An exposed phenylalanine, with a tyrosine beside it, marks a largely helical site on a SigE family RNA polymerase sigma factor from Nocardioidaceae. An 88-residue minibinder lays its strands across this site.

Target sequence: MEFSEYVAARRTQLVRSAVLLGCPTADAEDLVQSTLTKALRSWSRVSRARQPDAYVYRILTNTLRDTRSRRWTDEVPTEVLPPTAAADDADVTTGLAVRRALAAMSREHREVLVLRFYADLSEAETAAALGIPAGTAKSRTARALAALAADDDIRSTRC

Starting binder: MLRKVKLFIQKEDGSWEEINGTMDVSELFSPVITVTDEDGKEYELRVDPYEPQDPELGLYIYLAYLIDSGAEAVVFLKAESPEDLFNQ

Predicted structure:
Amino acid sequence: MEFSEYVAARRTQLVRSAVLLGCPTADAEDLVQSTLTKALRSWSRVSRARQPDAYVYRILTNTLRDTRSRRWTDEVPTEVLPPTAAADDADVTTGLAVRRALAAMSREHREVLVLRFYADLSEAETAAALGIPAGTAKSRTARALAALAADDDIRSTRC
Amino acid sequence: MLRKVKLFIQKEDGSWEEINGTMDVSELFSPVITVTDEDGKEYELRVDPYEPQDPELGLYIYLAYLIDSGAEAVVFLKAESPEDLFNQ
């Protein structure tokens, strides 16, 4: 697959994955552009890989981790995502609950849930993207599901 | 219309069984949904009809229980857009 075809097929998913992994919405496009720039430099290797998505998601998660380490030391939560006026519709609180539940999890748990279930990576692809053994990816997924099921903020919206 | 889902069922030992299946989008907001696995086995689940959703990201997460056993379950449905959920 040519790089331009890959970008066309994956860019939206990569941006959305970055947001779910905890990247501020305002930064997600730049993070994905940086990720794709790094993937382009290695594209002959990536495009020949059995699991090219795992390779690209490895770059994404590493790039996000590096960026967040710098910003966490600086942290004023600028998360004041001021809701745009268009975002004041009835379901905004529900969407924020999902993002808050994922953000409240450990990074390791959030990563396996987002990669396995939003990015649609296999267990093996997830392990490769995170640089961990497949058995570790499996056991982390189980613990992440348990944490999600026990999240009081999600549970309290169930009434 | 059937859409692909991933169903996770917690076993008594705390581990999770992963099931690839489908559900009918007519049940998307129903308090009871049915997930059918690749072998045709049906799993009936009680869900909260106000489950967390993110329309901008197309992510739906159902916290659920198997009706026959009470086992905890999680169902993931991803759509690229709301139109994808309701198209033929």

Every structure and binding outcome here is computed, and none is measured. Each mutant is made from the reference, the best binder so far, and compared with it.

Binder V74, on strand 7, grazes target L145 and L148. Is V74->Y a gain-of-affinity change?

Prediction: No, it reduces computed affinity. The mutant cannot be placed on the target with confidence, so its contacts are unknown. A tyrosine may be too bulky here.

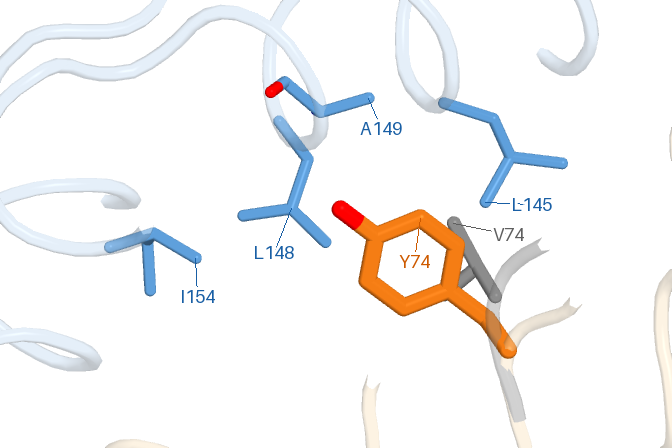
V74->Y, with the old side chain in gray, the new one in orange, and target L145, L148, A149 and I154 in blue. Dashes in these pictures mark polar contacts in a single prediction; the text counts only contacts that most of the models share.

Binder V47, on strand 4, has no lasting contact with the target. Does the V47->R mutant hold on more tightly?

Prediction: Seemingly not; its modelled grip stays similar. The arginine finds no regular partner either, which probably explains why the added charge matters little.

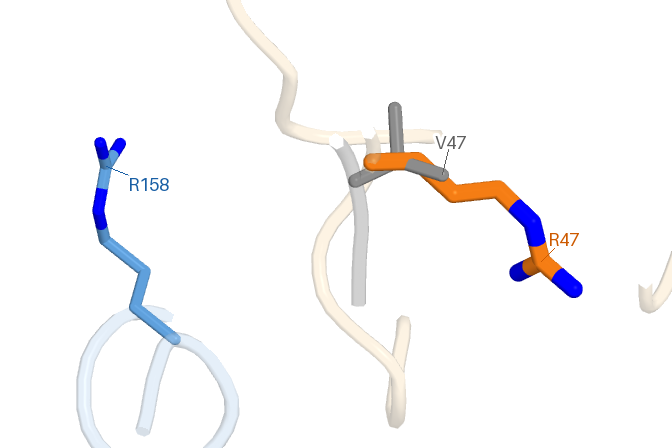
V47->R, shown with target R158.

Binder P52, on strand 5, does not consistently reach the target. Does P52->L make the design bind better?

Prediction: Yes, predicted binding goes up, and this mutant becomes the reference. L52 nestles against target A97, V98 and I154. Binder D54 now meets target V98 and binder L57 meets target R99, while binder E56 loses its backbone hydrogen bond to target R16. Leucine probably helps by covering a hydrophobic patch beyond proline's reach.

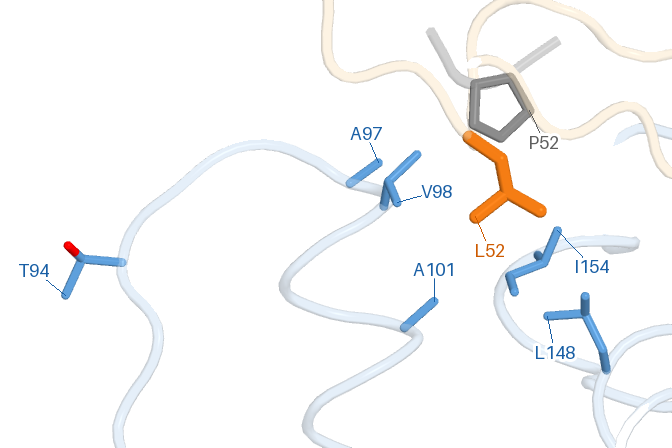
P52->L among target A97, V98, A101 and I154.

Binder W16, on strand 2, lies across target A142, L145, A146 and A149. Is W16->I a gain-of-affinity change?

Prediction: No, expected affinity falls, so W16 stays. Isoleucine reaches only target A142 and L145. The alanines likely form a shallow surface on the helix that a broad ring covers better than a small branched side chain.

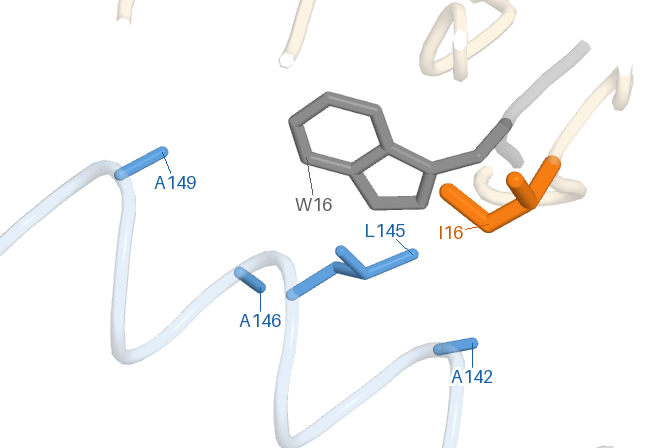
W16->I beside target A142, L145, A146 and A149.

Binder loop residue D48 brushes target I154, and binder L63, on strand 6, rests against target L148, I154 and R155. Does the D48->K + L63->R mutant hold on more tightly?

Prediction: Seemingly yes, by a large computed margin, and it becomes the reference. K48 hydrogen-bonds to the backbone of target A149, while R63 leans on that alanine and hydrogen-bonds to the backbone of target D151. Binder L52 loses touch with target V98, as does binder Y65 with target R155. Long, positive side chains plausibly suit the carbonyls exposed where the target helix ends, though this mutant alone cannot divide the credit.

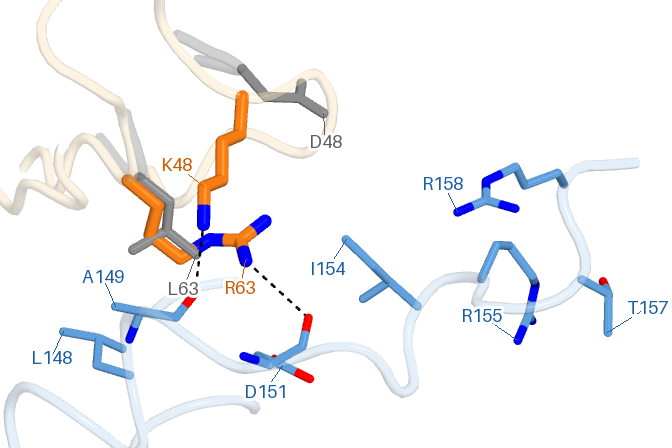
D48->K + L63->R near target L148, A149, D151, I154 and R155.

Binder Y50, in a loop, only skims target A97. Does Y50->P improve binding?

Prediction: No, predicted binding stays about the same, and the reference stands. Proline makes no persistent contact, but the tyrosine apparently has little to lose.

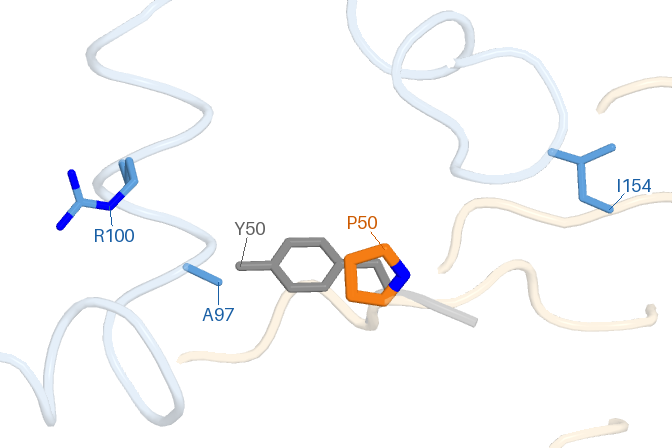
Y50->P with target A97, R100 and I154.

On strand 7, binder K78 hydrogen-bonds to target Q13 and the Y118 backbone, lies against that tyrosine, and forms a salt bridge with target D120. Its neighbour A79 grazes target R16. Is K78->R + A79->S a gain-of-affinity pair?

Prediction: No, computed affinity is essentially unchanged, and neither change is kept. S79 still grazes target R16, and R78 retains the lysine's contacts except the bridge to target D120. Binder K6 takes over that bridge, perhaps offsetting the loss.

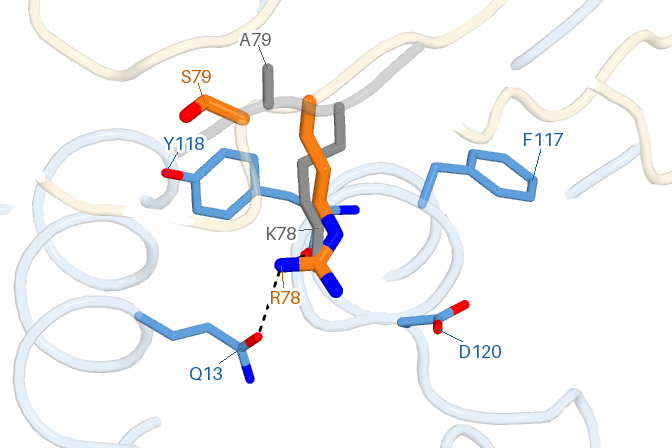
K78->R + A79->S beside target Q13, F117, Y118 and D120.

Binder K48 reaches from its loop to hydrogen-bond with the backbone of target A149. Does the K48->A mutant hold on more tightly?

Prediction: Seemingly not; its modelled grip loosens, so K48 stays. Alanine loses the hydrogen bond and only brushes target I154, although binder L52 regains target V98. This suggests that the lysine contributes in its own right, probably through its bond to the helix end.

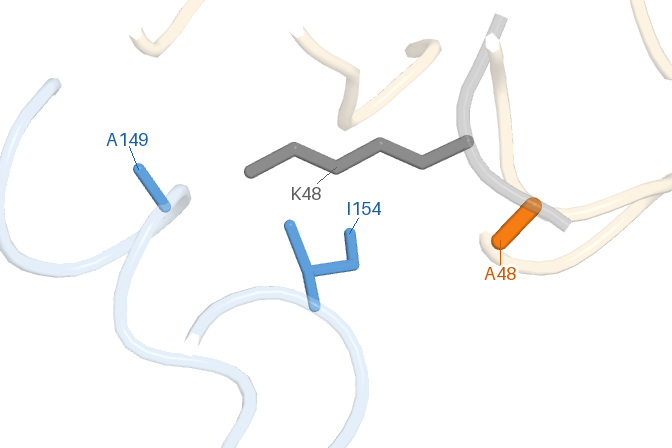
K48->A near target A149 and I154.

Binder R63, on strand 6, leans on target A149 and hydrogen-bonds to the backbone of target D151. Does R63->M make the design bind better?

Prediction: No, it is predicted to bind worse, and R63 stays. Methionine makes only glancing contact with target L148 and A149, while binder L52 picks up target V98 and R155. Like the original leucine, methionine lacks a charged, hydrogen-bonding tip, which seems to be what this position rewards.

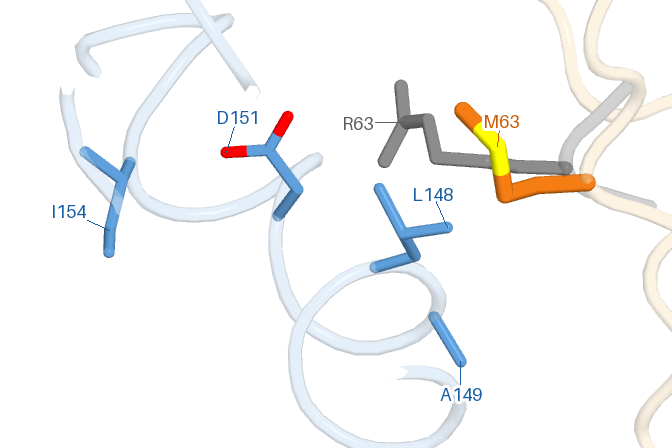
R63->M with target L148, A149, D151 and I154.

On strand 7, binder E72 skims target A149, and binder F76 presses against target F117, L145 and L148. Is E72->R + F76->L a gain-of-affinity pair?

Prediction: No, it reduces expected affinity, and both changes are dropped. R72 has no stable partner, and L76 keeps only target F117. Thinner hydrophobic packing is a likely cause, but the charge reversal could also contribute.

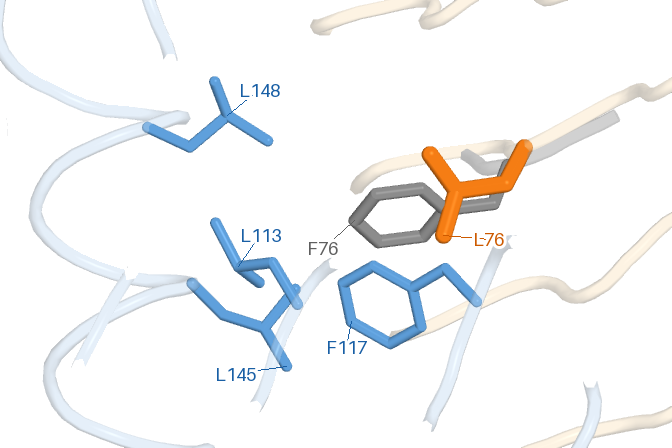
F76->L among target L113, F117, L145 and L148.

Binder F8, on strand 1, sits against target F117 and L145. Does the F8->P mutant hold on more tightly?

Prediction: Seemingly yes; its modelled grip tightens, making it the reference. Proline keeps both contacts. Binder K6 gains a hydrogen bond to the backbone of target R116 and a salt bridge with target D120, and binder E18 now meets target F117. Proline often disrupts strands, but here its compact ring may let nearby residues settle closer to the target.

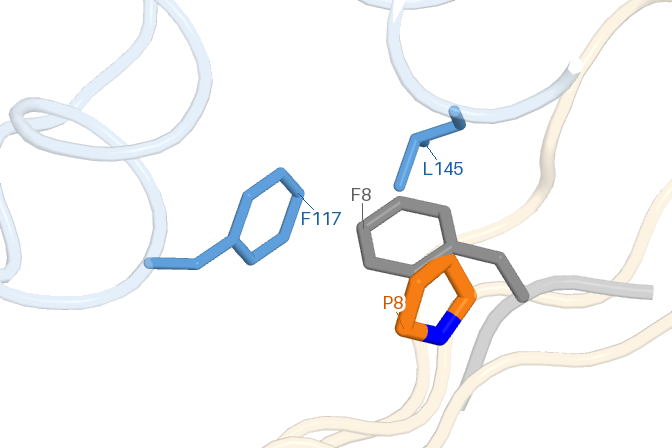
F8->P beside target F117 and L145.

Binder E44, on strand 4, has no regular partner on the target. Does E44->R improve binding?

Prediction: No, computed binding stays about the same, and the reference stands. Arginine also fails to engage, so the reversed charge is probably too remote to matter.

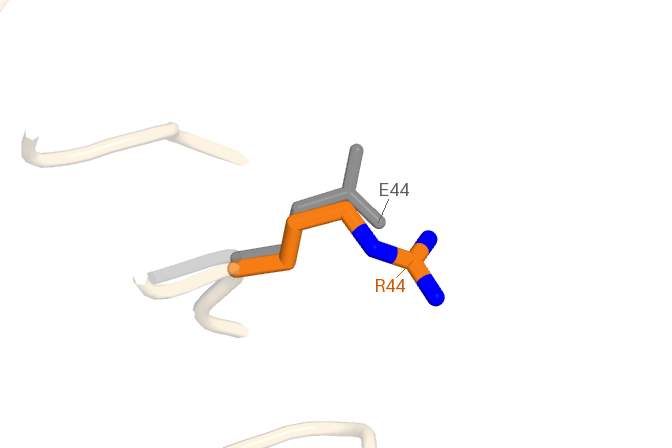
E44->R, with no target residue near enough to be drawn.

Binder W16, on strand 2, covers target A142, L145 and A146 and hydrogen-bonds to the A142 backbone. Binder D54, on strand 5, touches target V98 and forms a salt bridge with target R99. Is W16->L + D54->R a gain-of-affinity pair?

Prediction: No, predicted affinity drops sharply, and neither change is kept. No reliable bound arrangement emerges from which to read contacts. Leucine may cover the helix poorly, as isoleucine does, and R54 may repel target R99, but the two effects cannot be separated.

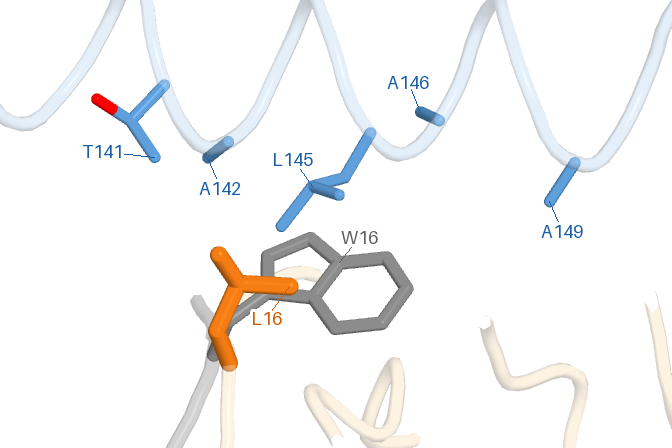
W16->L with target T141, A142, L145, A146 and A149.

In the binder's loops, M1 makes no lasting contact and E51 grazes target V92. Does the M1->P + E51->V mutant hold on more tightly?

Prediction: Seemingly not; its modelled grip stays similar, and the reference stands. Neither new residue engages the target, and binder R63 loses a hydrogen bond to the backbone of target A150. Both changed positions appear peripheral.

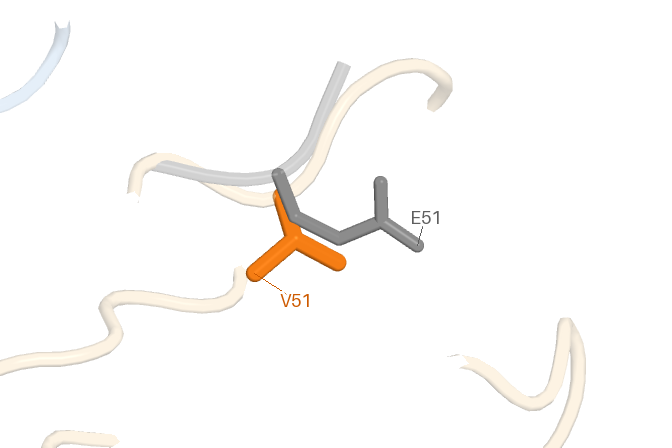
E51->V, with no target residue close enough to show.

Binder loop residue Y50 rests on target D88 in the current reference, and binder E80, also in a loop, makes a backbone hydrogen bond to target R16. Does Y50->P + E80->A make the design bind better?

Prediction: No, expected binding stays about the same, so the pair is not kept. P50 only brushes target V92, while A80 preserves the backbone bond, which presumably needs no particular side chain. Binder R63 gains contact with target L148, and binder A79 loses its backbone bond to target R16, shifts that may roughly cancel.

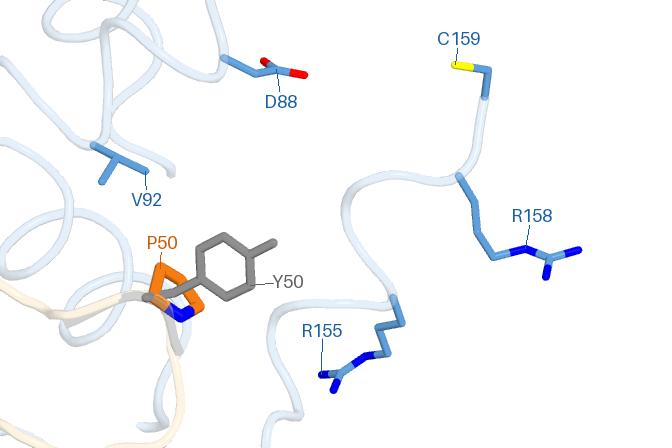
Y50->P with target D88, V92, R155, R158 and C159.

The best design overall carries F8->P + D48->K + P52->L + L63->R. It is predicted to bind far better than the starting binder, with a confidently modelled interface.

Final binder: MLRKVKLPIQKEDGSWEEINGTMDVSELFSPVITVTDEDGKEYELRVKPYELQDPELGLYIYRAYLIDSGAEAVVFLKAESPEDLFNQ

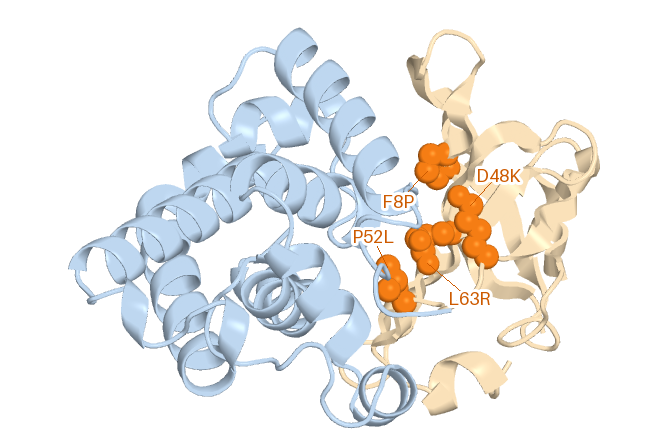
The whole final complex, with the target in pale blue, the binder in pale orange, and side chains that differ from the start as orange spheres.

The predictions favor a binder that covers this target's hydrophobic helical surfaces with side chains of the right size. Binder W16 supplies a broad ring over target A142, L145 and A146, and binder F76 spans target F117, L145 and L148. Leucine at binder position 52 reaches target A97, V98, A101 and I154. Larger is not always preferred: at binder position 8, beside target F117, proline outperforms phenylalanine.

Around that core, the predictions favor long, positive hydrogen-bond donors at binder positions 48 and 63, facing the target backbone at A149 and A150 and the acidic D151. The best model also pairs binder K6 and K78 with target D120, binder E18 with target R116, and binder D54 and E56 with target R99, though their individual worth is not established.

The predictions argue against shrinking binder W16, putting tyrosine at position 74, or making position 48 or 63 nonpolar. Shrinking binder F76 and reversing the charge of binder D54 are also suspect, although each is tried only in a pair. Changes at outlying binder positions 1, 44, 47, 50 and 51 bring no predicted gain.